Student: The target is the ATP-binding protein of a bacterial ABC transporter, or possibly one domain of it.

Its sequence: MSEQPSAQAVAPGPQAETQVATQSDKILDVKDLHTYFFTDLGVARALNGVTYSIPREKVLGVVGESGCGKSVTALSIMQLVQPPGRIVRGEIVLHRQTGKGEEDVVITHLDRHSAEMRRIRGAEIAMIFQEPMTSLNPVYTIGAQIMEAVLLHHDVDKAEARARAIRMLDRVGMPSPEIVVDQYPHQISGGMRQRAMIALALSCSPSLLIADEPTTALDVTTEAQILDLMRELQHDIGMSIMFITHDLGVIAQMADEVVIMYLGRIVEQSPVVPLFYDPKHPYTKALLRSIPHISAERNKERLQPIRGVVPNPYSRISGCPFHPRCDSFMPGVCDVKVPGVTRLDDNRTVRCFLYSDRVEENNEQPS

The starting 68-residue minibinder: MSKEELKKELDELKEKMGKLWKQFFRLQVEIYAFGNDEKLKEEKKEFREQFEEMFKKFDELHEKMEKA

Predicted starting complex, target first:
């Protein structure tokens, strides 16, 4: 008598109820992420196989020139990419920490309008946008926006939500938080708007904060104060930060690990100190030479801007995307194939033919 | 103007500002994708100018409501 194979119907008894699962040292993995925009002018490929991880309770710096895909990566993680943009390939995995261990959530498998995705936004992963008008809705007071986040994710009444909003504004160093809670974003200064954006983002104690160029519009003194505040809060809350900036000087102060992004790819990944002491990718070297304080110490020469211009977003570059601007360009090599990831020692990788013959693996979807 | 008429005008302005804000958010996503496109920079400037005008009206209506 042959048994029917009903393996999918077998509910295994619990082997053990169990064991506290070992926590991953990463809060989020981005795996082979492709995000394209399908416009009237053609297809803009903003992300072209982005792979990296965000370490738990640490700061990851994401660095690159404007238009390299830094902000689109953040929007993809938050599932905020809207038509004509679409995530066409790859996965984003949140390693959620629970009282019983780790649970993996594949964010890219969630409906972006689902209740679960809405809960992730704000309660688990919060974002500060580069443009203040994107982060703060101009038709609501500062307090109303913070209260909305609190009420959405916690079972408290309006009076308690208001009290929490005032306390969070106080915690971020807002002057007169009991007055500011009733003001609109255009009625407060740029430095106050920045503190309000931080307060809103942190109102539900997220596990991960994505900060997209949060200090670019601020003067030097206010920038330093905001960066110090963010480090203090990161330490106090024990959260992870993905810090997006084009300013490697800021990264030197803020980050534990760094990824360098060029035209929708990660070209170098490193702990922060080795990156500054011994950069590997020619693009990273060029970025470091453009920084006044670092350049002056290392090279006594005048500051050197990066040669060339950022390519048209609809164009396709054969081979290494950086080769038209690269001082180490090897004809017949860098202009033919895209470099793959070369693993160096001690948590470092690079996409450059100076360090290996590796070629990017072809993961294009079948037609 | 009565306080009720001023509130109606303020609510109508808030609705316009909210619609404009949603359009601005969509523009920001394009700017993130395309960077330094001069057409997108000009569109962003036009949105900012519209918001500045609406913020002036917003503050004027609020001041009038406090006095009414």
């Amino acid at each position: 008598m042959s048994e029917q194979p009903s393996a999918q119907a077998v509910a295994p008894g619990p082997q053990a109820e169990t064991q506290v699962a070992t926590q991953s040292d990463k809060i989020l993995d981005v795996k082979d992420l492709h995000t394209y925009f399908f416009t009237d002018l053609g297809v803009a490929r903003a992300l072209n196989g982005v792979t990296y991880s965000i370490p738990r309770e640490k700061v990851l710096g994401v660095v690159g020139e404007s238009g390299c895909g830094k902000s689109v990566t953040a929007l993809s993680i938050m599932q905020l990419v809207q038509p004509p943009g679409r995530i066409v390939r790859g996965e984003i995995v949140l390693h959620r920490q629970t009282g019983k261990g780790e649970e993996d959530v594949v964010i890219t498998h969630l409906d972006r309008h689902s209740a679960e995705m809405r809960r992730i936004r704000g309660a688990e992963i919060a974002m500060i946008f580069q443009e203040p008008m994107t982060s703060l809705n101009p038709v609501y007071t500062i307090g109303a926006q913070i209260m909305e986040a609190v009420l959405l994710h916690h079972d408290v009444d309006k009076a308690e939500a208001r009290a929490r909003a005032i306390r969070m504004l106080d915690r971020v160093g807002m002057p007169s938080p009991e007055i500011v809670v009733d003001q609109y974003p255009h009625q407060i200064s740029g430095g106050m708007r920045q503190r309000a954006m931080i307060a809103l983002a942190l109102s539900c104690s997220p596990s991960l904060l994505i900060a997209d160029e949060p200090t670019t519009a601020l003067d030097v003194t206010t920038e330093a104060q905001i960066l110090d505040l963010m480090r203090e809060l990161q330490h106090d809350i024990g959260m992870s930060i993905m810090f997006i900036t084009h300013d490697l000087g800021v990264i030197a102060q803020m980050a534990d690990e760094v990824v360098i992004m060029y035209l929708g790819r990660i070209v170098e990944q490193s702990p922060v100190v080795p990156l500054f002491y011994d950069p590997k990718h020619p693009y990273t070297k060029a970025l470091l030479r453009s920084i006044p304080h670092i350049s002056a110490e290392r090279n006594k020469e005048r500051l050197q801007p990066i040669r060339g211009v950022v390519p048209n977003p609809y164009s396709r570059i054969s081979g290494c995307p950086f080769h038209p601007r690269c001082d180490s360009f090897m004809p017949g090599v860098c202009d033919v194939k895209v470099p793959g990831v070369t693993r160096l020692d001690d948590n470092r990788t690079v996409r450059c033919f100076l360090y290996s013959d590796r070629v990017e693996e072809n993961n294009e979807q079948p037609s | 103007m009565s306080k009720e008429e001023l509130k109606k005008e303020l609510d109508e302005l808030k609705e316009k500002m909210g619609k404009l804000w949603k359009q601005f958010f969509r523009l920001q996503v394009e700017i993130y994708a395309f960077g330094n496109d001069e057409k997108l920079k000009e569109e962003k400037k036009e949105f900012r100018e519209q918001f500045e005008e609406m913020f002036k009206k917003f503050d004027e209506l609020h001041e009038k409501m406090e006095k009414a």

What is the site like?

Tutor: It runs from the target's F37 and L75, past E131, M133 and P138, to Y184, H186 and Q187. The binder covers it with two helices joined by a loop. All structures and binding effects here are computed, not measured.

Student: What does R48E/F51Y do as a first step?

Tutor: In the binder's second helix, R48 has no stable contact and F51 rests against target M133. The pair is predicted to diminish binding and is dropped. Y51 meets target P138 instead, and binder K44 loses its salt bridge to target E131. A new negative charge near E131 may be unwelcome, but neither change is isolated.

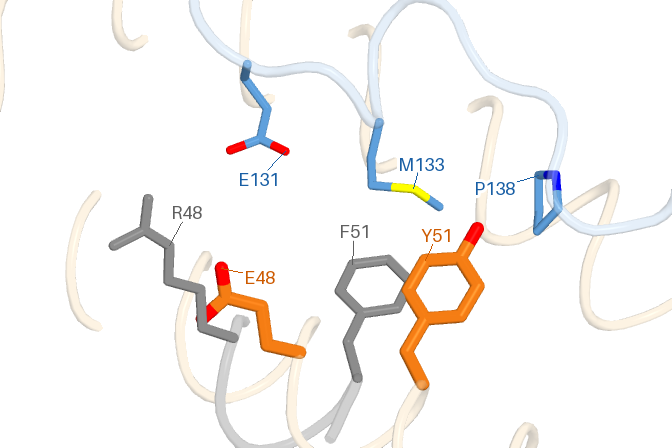
F51Y/R48E near target E131, M133 and P138, with old side chains gray, new ones orange and target residues blue. Each close-up shows one of several predicted models, with close polar atoms joined by dashes; the text follows the consensus of the predictions, so the two can differ.

Student: What about E53V?

Tutor: E53, also in the second helix, makes no lasting target contact. The change is predicted to be neutral, so the start remains the running best. Valine does not engage the target either, which probably explains it.

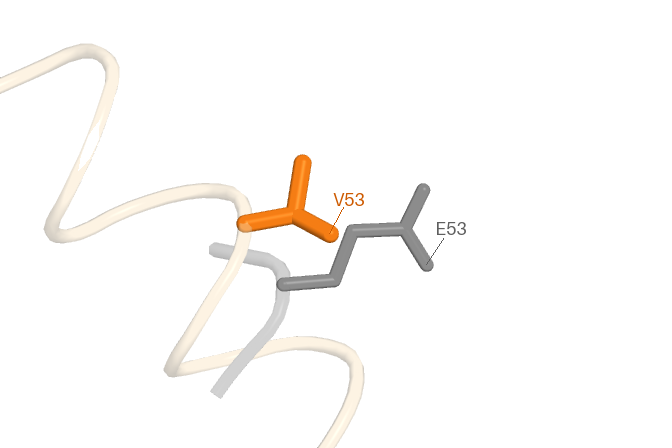
E53V, with no target residue close enough to show.

Student: And Q23K/Y32L, in the first helix?

Tutor: Q23 is off the interface, while Y32 lies against target S71 and L75 and hydrogen-bonds to D212. This design is predicted to bind more tightly and becomes the running best. L32 gives up the hydrogen bond, keeps S71 and L75, and adds target F129. Binder W21 gains a hydrogen bond to the target's L136 backbone, and binder Q28 to target T134. Leucine may fit this largely nonpolar patch better, although K23 could contribute without touching the target.

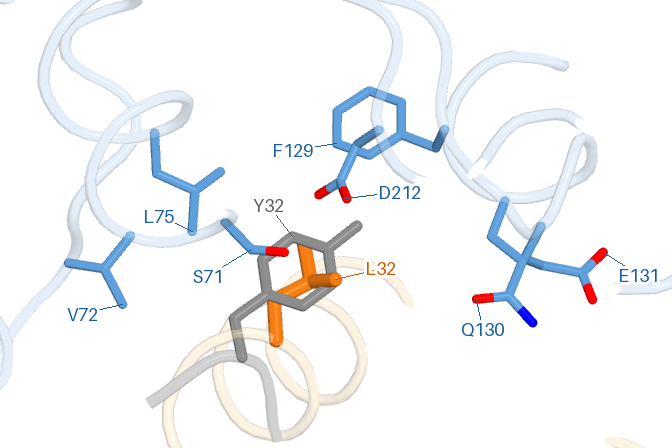
Y32L among target S71, L75, F129 and D212.

Student: How does R26N/D59E fare?

Tutor: R26, in the first helix, grazes target Q82; D59, in the second, hydrogen-bonds to target H186 and Q187. The pair is predicted to be strongly deleterious and is discarded. Yet E59 keeps those bonds and N26 forms one with Q82, so the contacts do not explain the drop.

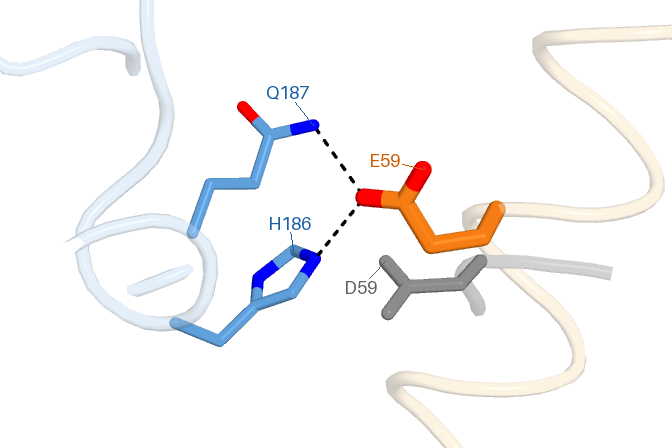
D59E beside target H186 and Q187.

Student: What happens with G35P, in the loop?

Tutor: G35 only brushes target S66. Proline is predicted to boost binding and is carried forward. It sits against target G67, and binder N36 now hydrogen-bonds to the side chain and backbone of S66. Proline restricts the backbone far more than glycine, so it plausibly holds the loop in a useful shape.

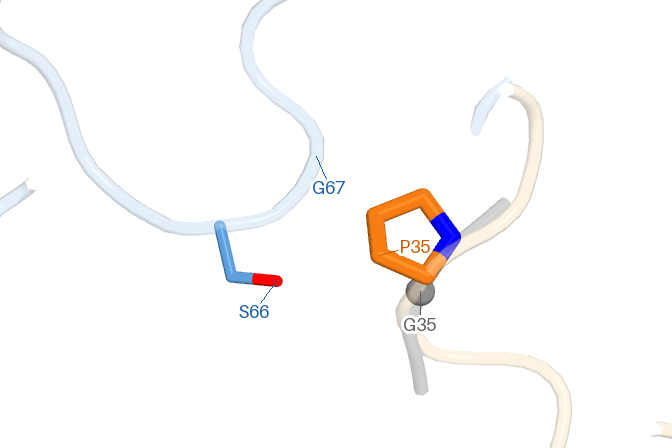
G35P beside target S66 and G67.

Student: And E30Q?

Tutor: E30, in the first helix, has no consistent target partner. Predicted binding is about the same, and the change is not kept. Q30 finds no partner either, suggesting this charge matters little.

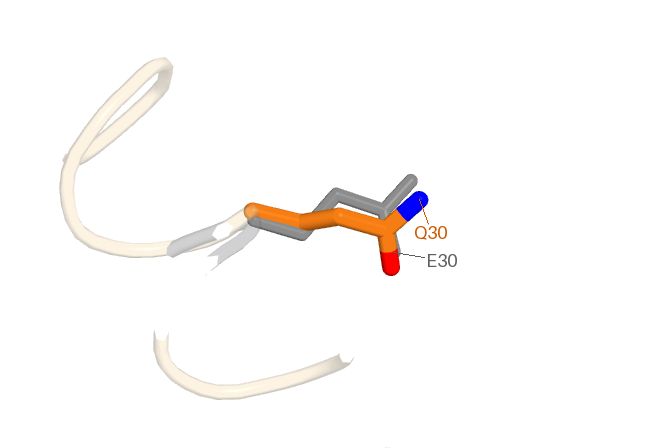
E30Q, with no target residue near enough to draw.

Student: What does adding a hydroxyl through F25Y do?

Tutor: F25 leans on target T134 from the first helix. The change is predicted to be neutral, so F25 stays. Tyrosine makes the same contact, and its hydroxyl apparently adds nothing useful.

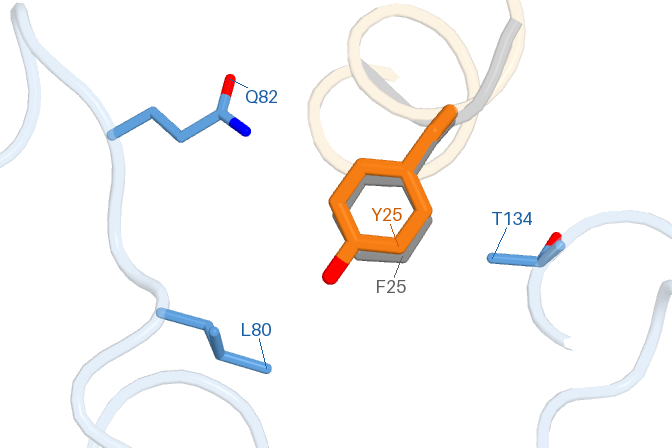
F25Y near target L80, Q82 and T134.

Student: What comes of W21F/F34W/P35T/H62L?

Tutor: W21, in the first helix, hydrogen-bonds to the target backbone at M133 and L136 and nestles against L136, N137 and P138. In the loop, F34 contacts target F37, A44 and P313, and P35 meets G67. H62, in the second helix, skims target Y184.

The design is predicted to bind much more weakly and is set aside. F21 keeps the packing, but lacks tryptophan's ring NH and loses the backbone bonds. W34 and L62 gain contact, and T35 hydrogen-bonds to target S66 and G67, but binder N36 loses its bonds to S66 and binder K44 its salt bridge. Those polar losses may outweigh the gains, though no single change can be blamed.

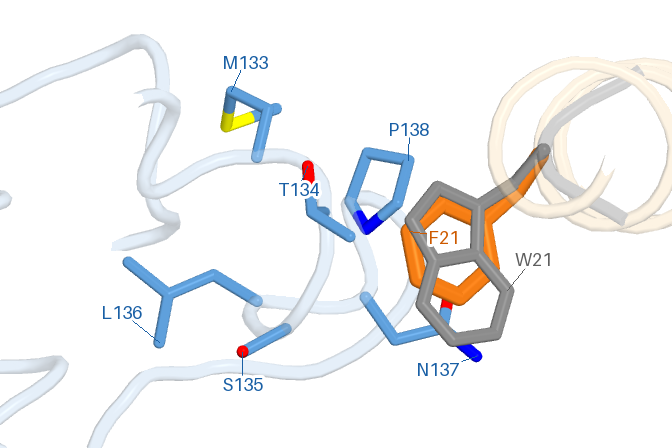
W21F against the target stretch from M133 to P138.

Student: What about R48K?

Tutor: In the running best, R48 forms a salt bridge with target E131. Lysine performs about equally in silico and is not adopted at this step. It makes the same bridge, so either positive side chain seems to serve.

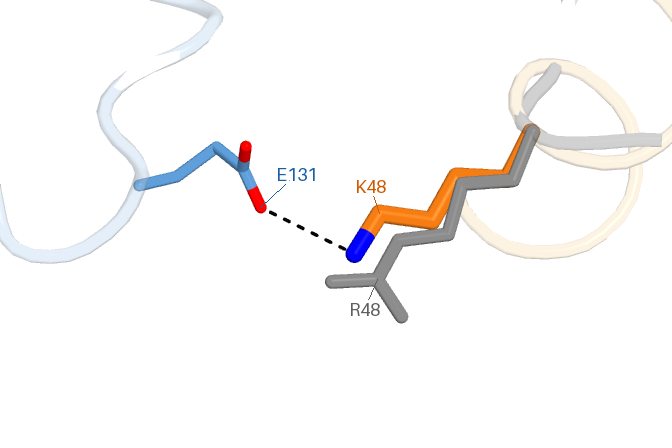
R48K beside target E131.

Student: And F24G/L32M/A33I/H62Y?

Tutor: Along the first helix, F24 covers target E131 and M133, L32 meets target S71, L75 and F129, and A33 touches target F37. H62 has only its glancing contact with Y184. The combination underperforms in silico and is dropped. M32 keeps leucine's partners and I33 adds target V72 and L75, but G24 and Y62 make no stable contact. Binder Q28 also loses its contact with E131 and its bond to T134, and binder D59 its bond to Q187. Glycine is a plausible cause, since it removes a ring and tends to weaken helices, but it is not tested alone.

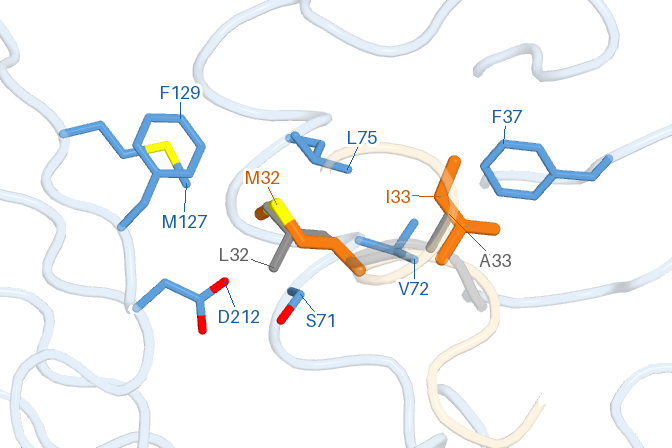
L32M/A33I among target F37, S71, V72, L75 and F129.

Student: How does Q28A/F51W/F58L/D59L turn out?

Tutor: Q28 lies against target E131 and hydrogen-bonds to T134. In the second helix, F51 now just grazes target P138, F58 rests on target Y184 and H186, and D59 bonds to H186 and Q187. These changes are predicted to diminish binding sharply, and none is kept. W51 reaches target M133 and P138, but A28 scarcely meets T134, L58 loses contact, and L59 touches H186 without hydrogen bonding. The larger ring probably cannot repay those losses.

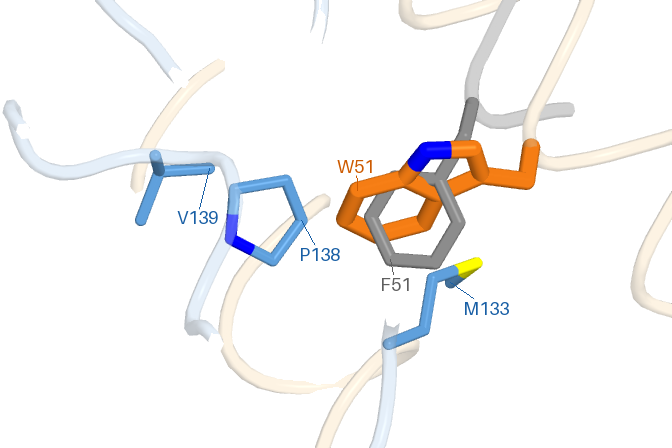
F51W near target M133, P138 and V139.

Student: What about G18Y/F34M/E43A/F58H?

Tutor: G18, in the first helix, brushes target V139, and E43, in the second, has no stable partner. F34 sits against target F37, A44 and P313, and F58 against Y184 and H186. This design is less likely to bind, by the model, so the running best stands. Y18 reaches target N137, A43 stays uninvolved and H58 retains the old partners, but M34 only skims target F37 and Y314. Losing the loop's aromatic packing is a reasonable, unisolated explanation.

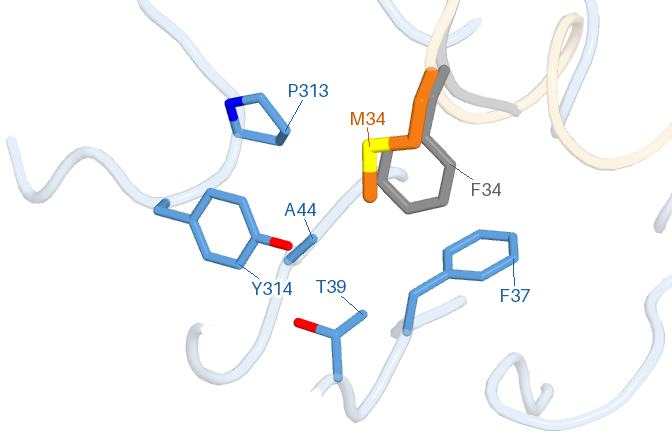
F34M among target F37, A44, P313 and Y314.

Student: And D59L by itself?

Tutor: D59 hydrogen-bonds to target H186 and Q187. Replacing it is predicted to be strongly deleterious, so aspartate stays. Leucine cannot make those bonds and hardly reaches Q187; binder F58 also loses H186, and binder K14 loses target V139. This polar spot appears to suit aspartate. Hydrogen bonds may not be the whole story, since E59 kept them in the earlier R26N/D59E design.

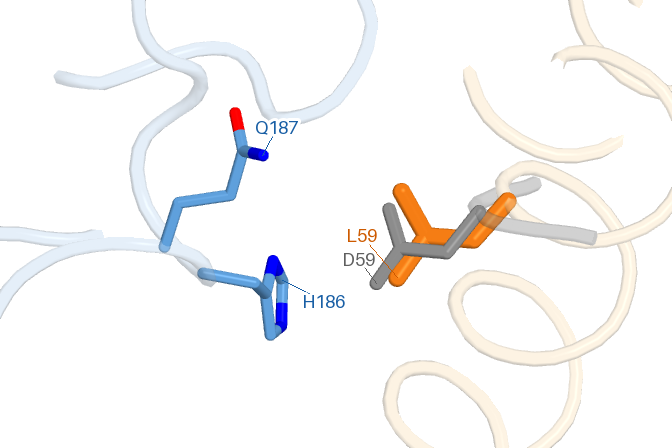
D59L beside target H186 and Q187.

Student: What does V29L/R48K/H62E/M65I do?

Tutor: V29, in the first helix, touches target L75. In the second, R48 pairs with target E131, H62 skims Y184, and M65 is off the interface. The design outperforms in silico and becomes the running best. L29 lies against target Q82, K48 keeps the bridge, E62 hydrogen-bonds to target Q187, and I65 stays clear. Binder K14 also gains packing and a hydrogen bond with target Y184. Since R48K alone is predicted to be neutral, the gain probably involves the other changes, perhaps through the added polar bonds.

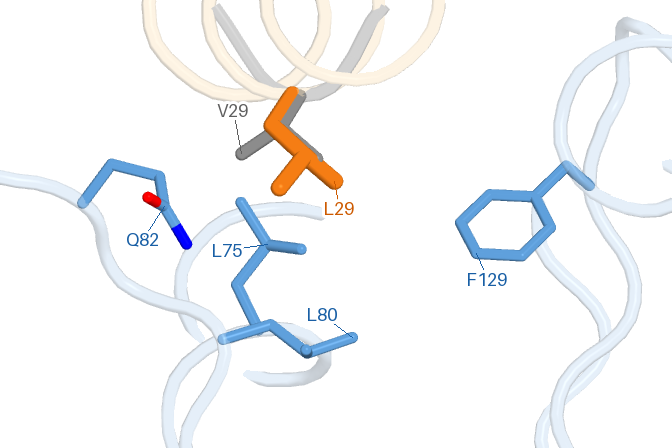
V29L near target L75, L80, Q82 and F129.

Student: And F55Y?

Tutor: F55, in the second helix, contacts target P138 and H186. Predicted binding is essentially unchanged, and F55 is retained. Y55 keeps H186 but loses P138, while binder K44 adds packing against target E131. The hydroxyl seems tolerated without being useful.

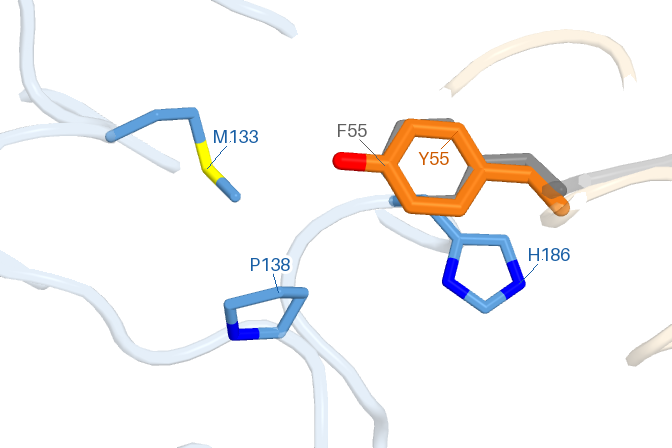
F55Y near target M133, P138 and H186.

Student: Which design is best overall?

Tutor: The one carrying Q23K/V29L/Y32L/G35P/R48K/H62E/M65I. It is predicted to bind far more tightly than the start, with a confidently modelled interface.

Its sequence: MSKEELKKELDELKEKMGKLWKKFFRLQLEILAFPNDEKLKEEKKEFKEQFEEMFKKFDELEEKIEKA

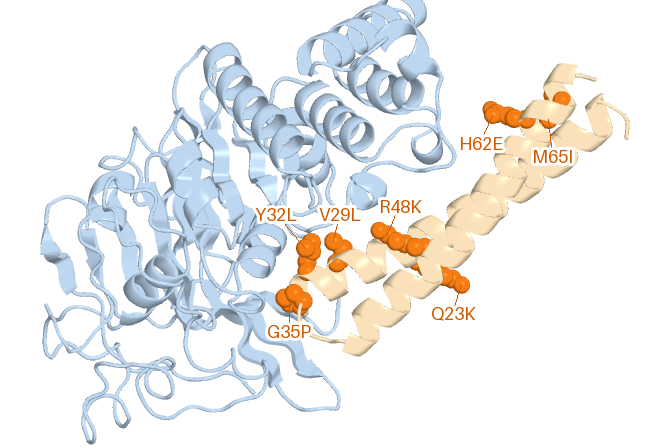
The final complex, with the target pale blue, the binder pale orange and side chains that differ from the start as orange spheres.

Student: What does this target want from a binder?

Tutor: The predictions favor a nonpolar face with well-placed polar anchors. The clearest evidence, from single changes, supports aspartate at binder position 59, facing target H186 and Q187, and proline at 35, beside target S66 and G67.

Combined changes suggest leucine at 32 for target L75 and F129, tryptophan at 21 for the target backbone around M133, glutamine at 28 for target T134, and aromatic rings at 24, 34 and 58. The favored design also sets K44 and K48 against target E131, L29 against Q82 and E62 against Q187. Binder positions 25 and 55 accept phenylalanine or tyrosine, and the changes at 30 and 53 make little difference.

The predictions argue against leucine at 59 and, less certainly, against negative charge near target E131, removing the rings at 24 or 34, or giving up the hydrogen-bond donor at 21.